# Shaping a minibinder for a GYD family protein

The target is a GYD family protein from a Rhodospirillaceae bacterium.

Target sequence: MPLYLVRCRYTPEAWQGLVANPEDRTQLAEQVCERFGGKLHNLFFAFGEHDLIEIIEAPDNKTMMAIMMASTSAGSLTDVTTTVLVSGAEARDAMAIAGEQAGVYRRPEAE

Starting binder sequence: SMSAQEEFDEFAEKFRRIARGELVGDEAVSELKDAGENFIEALEDEGLPPANVEAQYDLLDELLEELEEQ

Folding the sequences together gives this model.
């Protein structure tokens, strides 16, 4: 099944709630993923441009979209981005396909 | 009126039936759309801010497009 990288931030209001009543929300995130037929591989807090980083396995894009609807439904997350991840083997296969068509895309030239 | 949690449960069950092949075709699209709209309306009734409501409808539209391409 495809893997997805999800990065997001908590709103200031959500952070206020978490500081007042600290909670590890990993199990809740696992349960949401499972309700749609996906799986949470990892959930990390990050201290930078994003607050949460998740690796989610889902069978297709529509499952991942349903998980995102559920995950964002409380309005506590902002700046949400989702990136489809491919394996090294899948990337190699894509490189081989591209190599079969080498030169089809011509670089833009100033002349 | 049903709570957002109850509507979520209905939406999730509809999605699982579609994923298992128990609901297909135009009926699957129509029923998931209805369940998704009911969920979002319940979220709005429970105070989800307008910008977040709009984002939920955008996600639902994308989900339905993916389903129709199947």
């Amino acid at each position: 099944m495809p893997l997805y990288l999800v990065r997001c931030r908590y709103t200031p209001e959500a952070w206020q709630g978490l500081v007042a009543n600290p909670e590890d929300r990993t199990q809740l995130a696992e349960q949401v993923c499972e309700r749609f037929g996906g799986k949470l591989h990892n959930l990390f807090f990050a201290f930078g441009e994003h607050d949460l980083i998740e690796i989610i396995e889902a069978p297709d894009n529509k499952t991942m979209m349903a998980i995102m609807m559920a995950s964002t439904s409380a309005g506590s997350l902002t700046d949400v981005t989702t990136t489809v991840l491919v394996s090294g083997a899948e990337a190699r296969d894509a490189m081989a396909i591209a190599g079969e068509q080498a030169g089809v895309y011509r670089r833009p030239e100033a002349e | 009126s049903m709570s957002a949690q109850e509507e979520f449960d209905e939406f999730a069950e509809k999605f699982r039936r579609i994923a298992r092949g128990e609901l297909v075709g135009d009926e699957a699209v129509s029923e998931l759309k209805d369940a998704g709209e009911n969920f979002i309306e319940a979220l709005e009734d429970e105070g989800l801010p307008p910008a977040n409501v709009e984002a939920q409808y955008d996600l639902l539209d994308e989900l339905l497009e993916e389903l129709e391409e199947q």

Every structure and change in binding described here is a computed prediction rather than a measurement.

## Around target Arg35 and Met69

Binder Asp9 forms a salt bridge with target Arg35, while binder Gln56 rests on target Met69 and hydrogen-bonds to its backbone and to Thr72. Is predicted binding worse or better with D9E+Q56M?

Worse, and the variant cannot be placed reliably on the target. Methionine lacks glutamine's hydrogen-bonding amide, a possible cause, though the substitutions are not separated. The starting design remains the parent, the design on which the next variant is built.

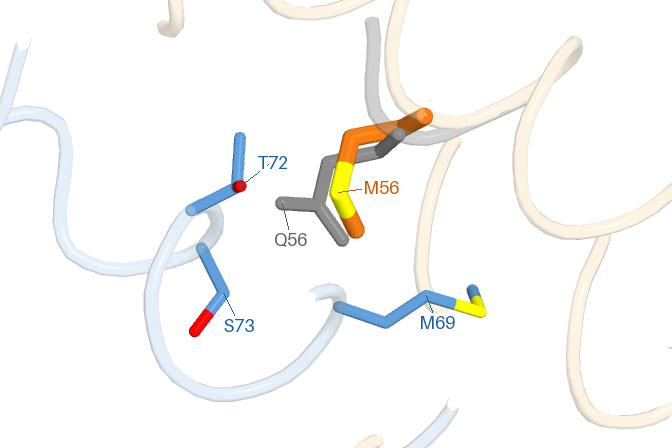
Q56M is shown near target Met69, Thr72 and Ser73, with the old side chain gray, the new one orange and target residues blue. Here and below, any dashes link polar atoms that lie close in one sampled model; the discussion ignores those that don't recur across predictions.

Phe39, in the binder's second helix, lies against target Ser73. What is the expected effect of F39W on binding?

A large gain, making this variant the parent. Trp39 keeps target Ser73 and also reaches Met69 and Ala70. Its broader ring probably covers this mostly nonpolar patch better, outweighing some packing lost by binder Ile40, Leu59 and Leu63.

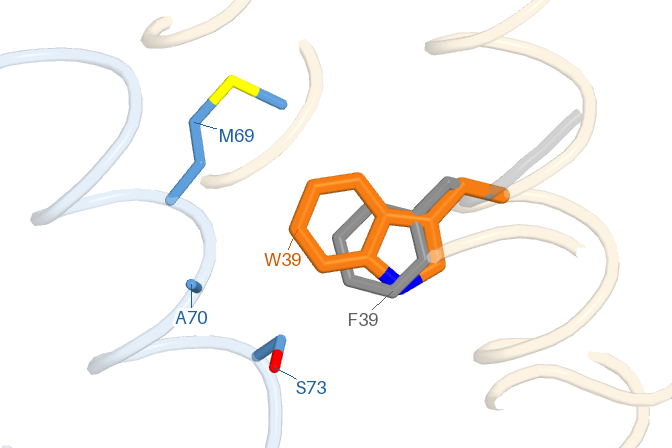
F39W is shown with target Met69, Ala70 and Ser73.

In the binder's third helix, Leu59 touches target Met69, and Leu63 meets target Met65 and Ala66. Does L59A+L63V improve predicted binding?

No, it makes it far worse, and the parent stays. No dependable bound structure emerges, but both side chains shrink, plausibly leaving gaps beside the target's methionines.

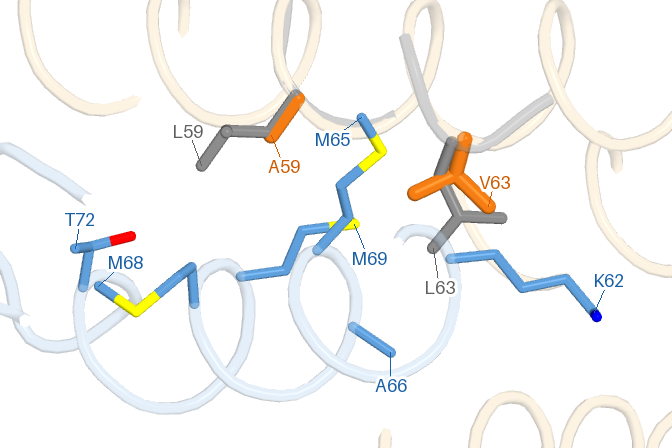
L59A+L63V is overlaid on the parent's pose near target Met65, Ala66 and Met69.

Binder Gln56 hydrogen-bonds to target Thr72 and the Met69 backbone, and now touches Ser73 too. Is modelled binding worse or better with Q56K?

Far worse, with no trustworthy placement, so glutamine stays. An amide can both donate and accept hydrogen bonds. Lysine's side chain only donates, and its charge may be costly to bury here.

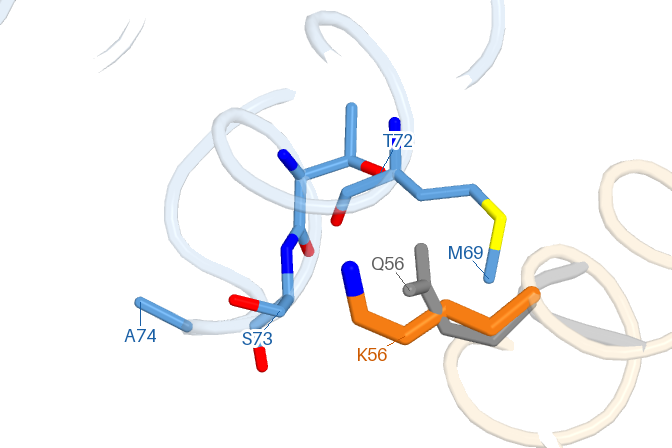
Q56K is overlaid on the parent's pose beside target Met69, Thr72 and Ser73.

Ile40, next to the binder's tryptophan, only grazes target Met69. How is I40L expected to affect binding?

It weakens it greatly and is dropped. The bound arrangement becomes uncertain, and such a faint original contact does not explain so large a loss.

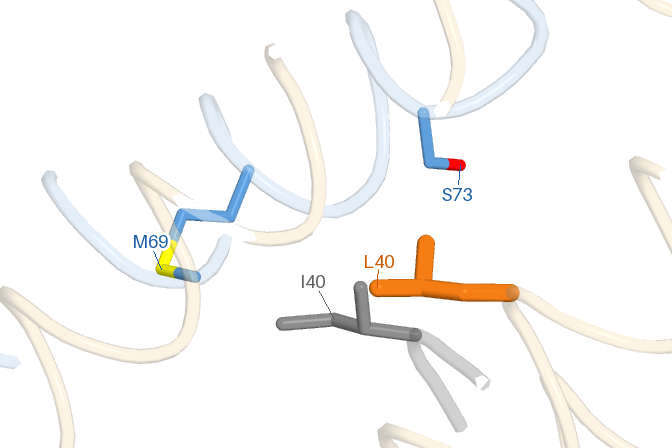
I40L is shown near target Met69 and Ser73.

Binder Leu60 sits against target Met69, while binder Glu66 lies along target Asn61, Lys62 and Met65. Does L60M+E66S improve computed binding?

No, it falls sharply, and the parent is kept. The new contacts are unresolved. Serine may be too short to reach the target, or flexible methionine may fit less snugly than leucine.

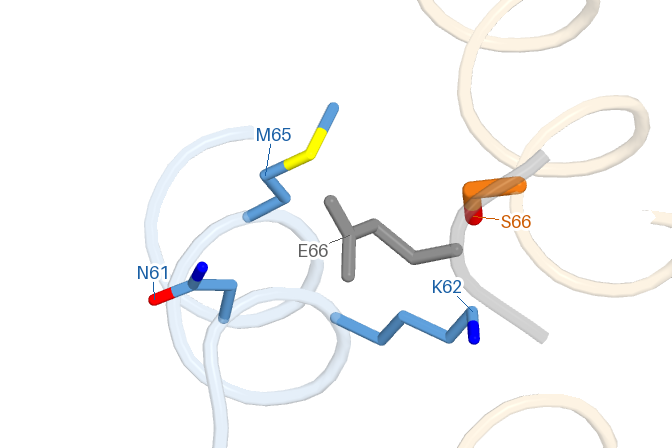
E66S is shown with target Asn61, Lys62 and Met65.

On the binder's first helix, Asp9 pairs with target Arg35, and Glu13 has no lasting target contact. Is predicted binding worse or better with D9E+E13N?

Better, and both substitutions carry forward. Glu9 keeps the salt bridge and Asn13 adds a hydrogen bond to the same arginine, although binder Phe8 loses contact with it and Trp39 leaves target Ser73. The richer polar network may explain the gain, but neither substitution can be credited alone. Since Glu9 is tolerated here, Q56M looks the likelier cause of the first variant's loss.

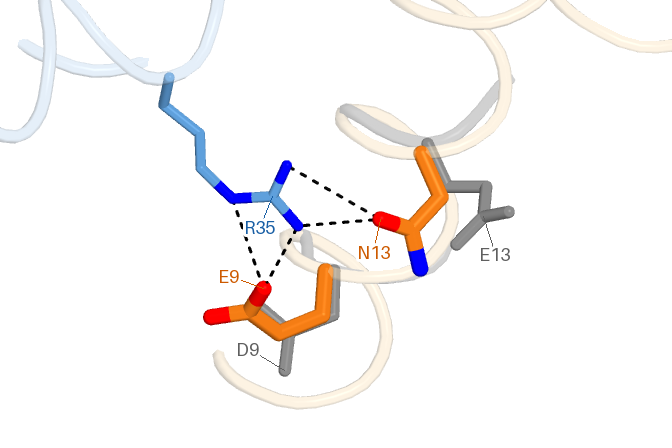
D9E+E13N is shown beside target Arg35.

## Along the binder's third helix

Binder Gln56 hydrogen-bonds to target Thr72 and the backbone of Met69, a residue that binder Leu60 also touches. What effect on binding is expected from Q56H+L60V?

A large loss, without a reliable complex, so the parent stands. Histidine's ring may misalign the hydrogen bonds, while valine is shorter than leucine and less suited to a helix.

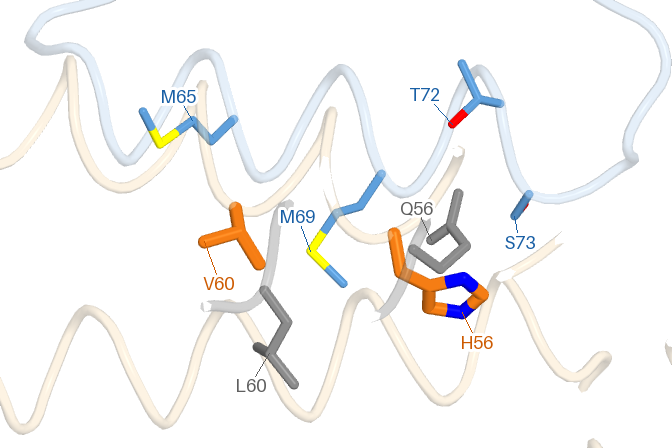
Q56H+L60V is overlaid on the parent's pose near target Met65, Met69 and Thr72.

Binder Leu59 covers target Met68 and Met69, and the binder's terminal Gln70 brushes target Lys62. Does L59E+Q70E improve predicted binding?

No, it is far worse, and neither is kept. The variant's placement is unclear, but putting a carboxylate against nonpolar methionines is the likely problem.

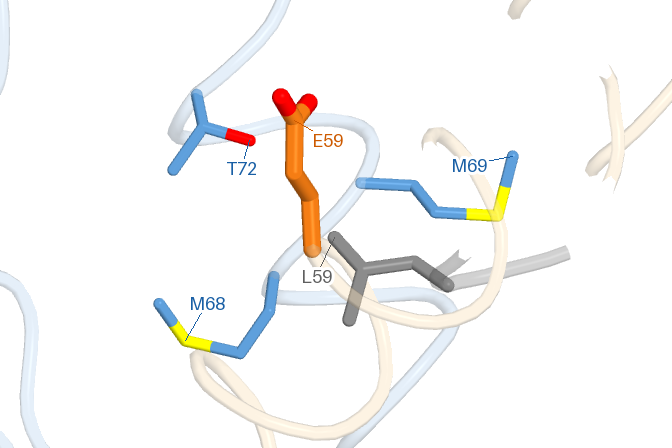
L59E is overlaid on the parent's pose beside target Met68, Met69 and Thr72.

Binder Leu63 nestles among target Lys62, Met65 and Ala66, and binder Glu66 meets target Asn61, Lys62 and Met65. Is modelled binding worse or better with L63F+E66D?

Much worse, leaving the parent unchanged. No settled structure shows why, though phenylalanine may crowd the site and aspartate may lack the reach of glutamate.

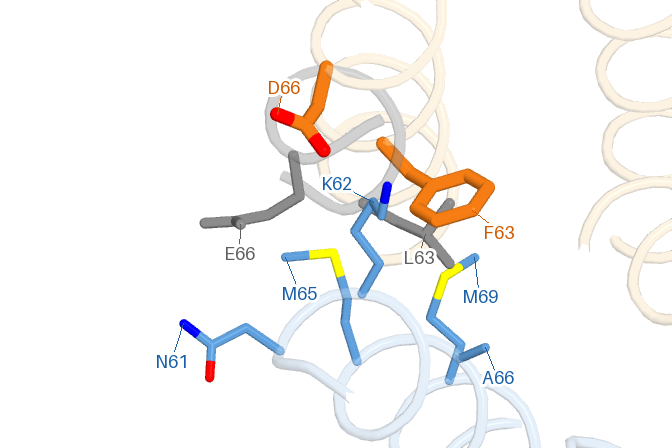
L63F+E66D is shown with target Asn61, Lys62, Met65 and Ala66.

Binder Glu65 makes no consistent target contact, and binder Gln70 only skims target Lys62. What is the expected effect of E65R+Q70D?

It is expected to enhance binding, and this variant becomes the parent. Asp70 forms a salt bridge with target Lys62, while Arg65 still has no steady partner on the target. The new charge pair is the simplest explanation, although an indirect contribution from Arg65 remains possible.

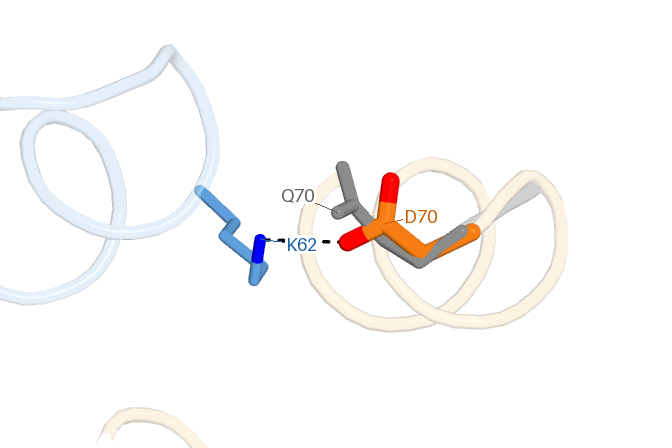
Q70D is shown beside target Lys62.

## Around target Phe36 and the interface rim

Binder Glu9 pairs with target Arg35, and binder Phe15 presses against target Phe36, Lys62, Thr63 and Ala66. Does E9L+F15P improve computed binding?

No, it drops steeply, with no credible bound arrangement, and the parent stays. Leucine cannot form the salt bridge, while proline removes an aromatic ring and probably distorts the first helix.

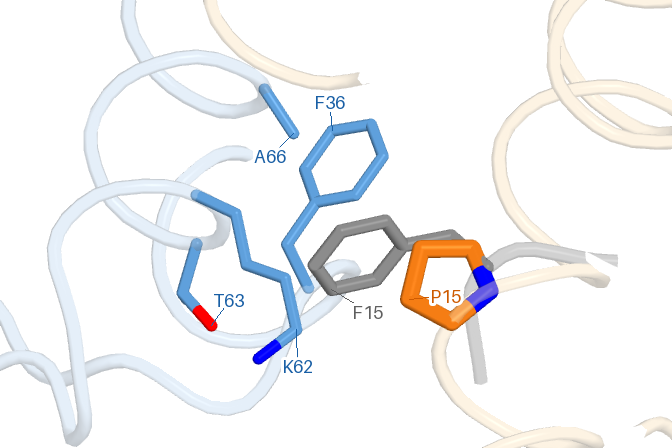
F15P is overlaid on the parent's pose among target Phe36, Lys62, Thr63 and Ala66.

On the binder's third helix, Asn52 lightly touches target Gly75, and Glu66 rests on target Asn61, Lys62 and Met65. Is predicted binding worse or better with N52T+E66R?

Far worse, so both are discarded. The new contacts are uncertain. Arginine may be repelled by target Lys62, though threonine could also unsettle the helix.

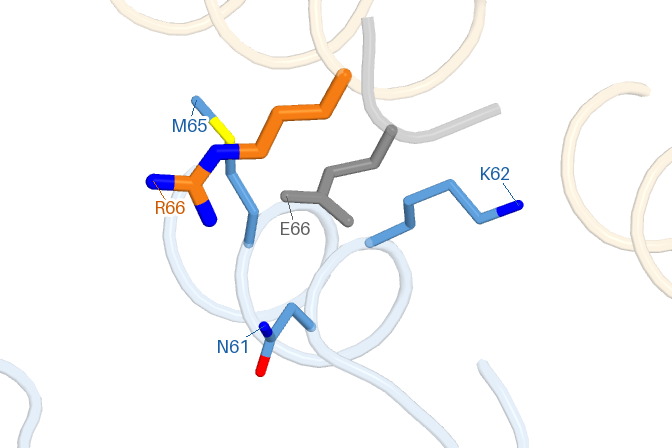
E66R is shown near target Asn61, Lys62 and Met65.

Arg16, on the binder's first helix, lies on target Phe36 and hydrogen-bonds to the backbone of Glu34 and Arg35, despite the latter's nearby positive charge. Binder Gln56 bonds to target Met69 and Thr72. How is R16Q+Q56A expected to change binding?

It diminishes it greatly, and the parent is retained. The complex is poorly defined, but alanine cannot supply the side-chain hydrogen bonds of Gln56, and losing Arg16 may add to the cost.

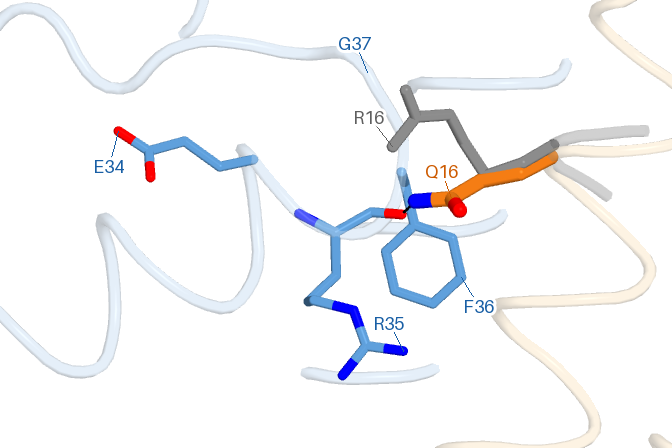
R16Q is shown with target Glu34, Arg35 and Phe36.

Binder Arg16 holds the target backbone at Glu34 and Arg35, while Leu48, in a binder loop, grazes target Ser73, Ala74 and Gly75. Does R16Q+L48V improve predicted binding?

No, it is far worse, and the parent stays. Gln16 keeps the backbone bond to target Arg35 but loses Glu34 and Phe36, and Val48 makes only faint contact. Binder Phe11 and Asn52 gain packing on target Met69 and Gly75, respectively. Arginine's contacts seem worth more than relief from charge repulsion, though L48V may share the blame.

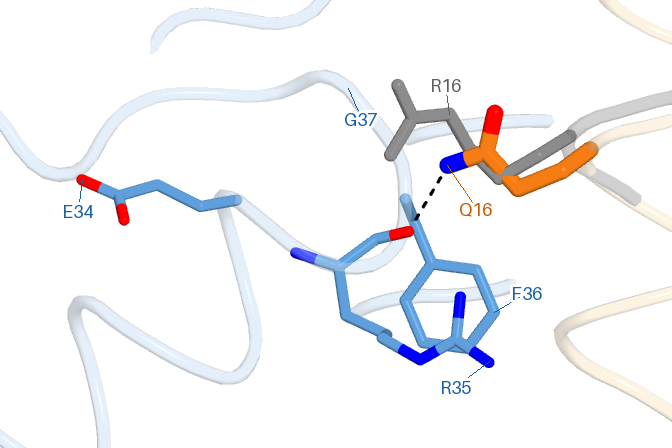
R16Q is shown beside target Glu34, Arg35, Phe36 and Gly37.

Binder Leu48 lies loosely beside target Ser73, Ala74 and Gly75. Is modelled binding worse or better with L48R alone?

Far worse, so leucine stays. Arg48 touches target Ala74 and hydrogen-bonds to its backbone, and binder Phe8, Phe11 and Asn52 also gain contacts. However, binder Ala12 and Asn13 lose their hold on target Arg35, and binder Leu59 leaves target Met68. The new contacts may come at the price of shifting the binder away from more useful ones.

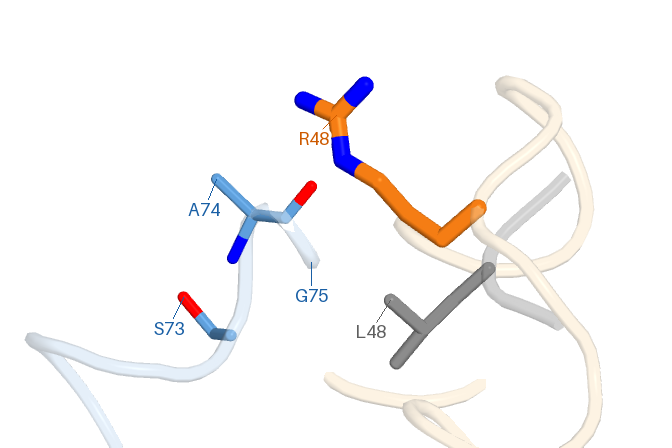
L48R is shown with target Ser73, Ala74 and Gly75.

## The whole interface

The best design carries D9E+E13N+F39W+E65R+Q70D. It has a confidently modelled interface and is predicted to bind far better than the start.

Final binder sequence: SMSAQEEFEEFANKFRRIARGELVGDEAVSELKDAGENWIEALEDEGLPPANVEAQYDLLDELLRELEED

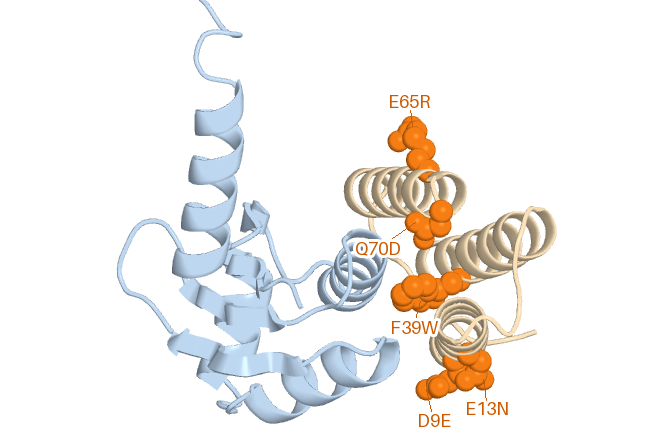
The final complex is shown with the target pale blue, the binder pale orange and the side chains that differ from the start as orange spheres.

The predictions favor a nonpolar center over target Phe36, Met65, Ala66, Met69 and Ala70. The binder supplies it with phenylalanines at 8, 11 and 15, leucines at 59, 60 and 63, and tryptophan at 39, the only gain traced to a single substitution. Around this center they favor matched polar groups on the binder: Gln56 for target Thr72 and the Met69 backbone, Glu9 and Asn13 for target Arg35, Arg16 for the neighboring backbone, and Glu66 and Asp70 near target Lys62.

They disfavor replacing binder Gln56, and variants that shrink, enlarge or charge the central leucines, put proline in the first helix or place arginine at 66, although most of that evidence comes from paired substitutions. Even the binder's lightly contacting Ile40 and Leu48 are predicted to do better than the replacements tried.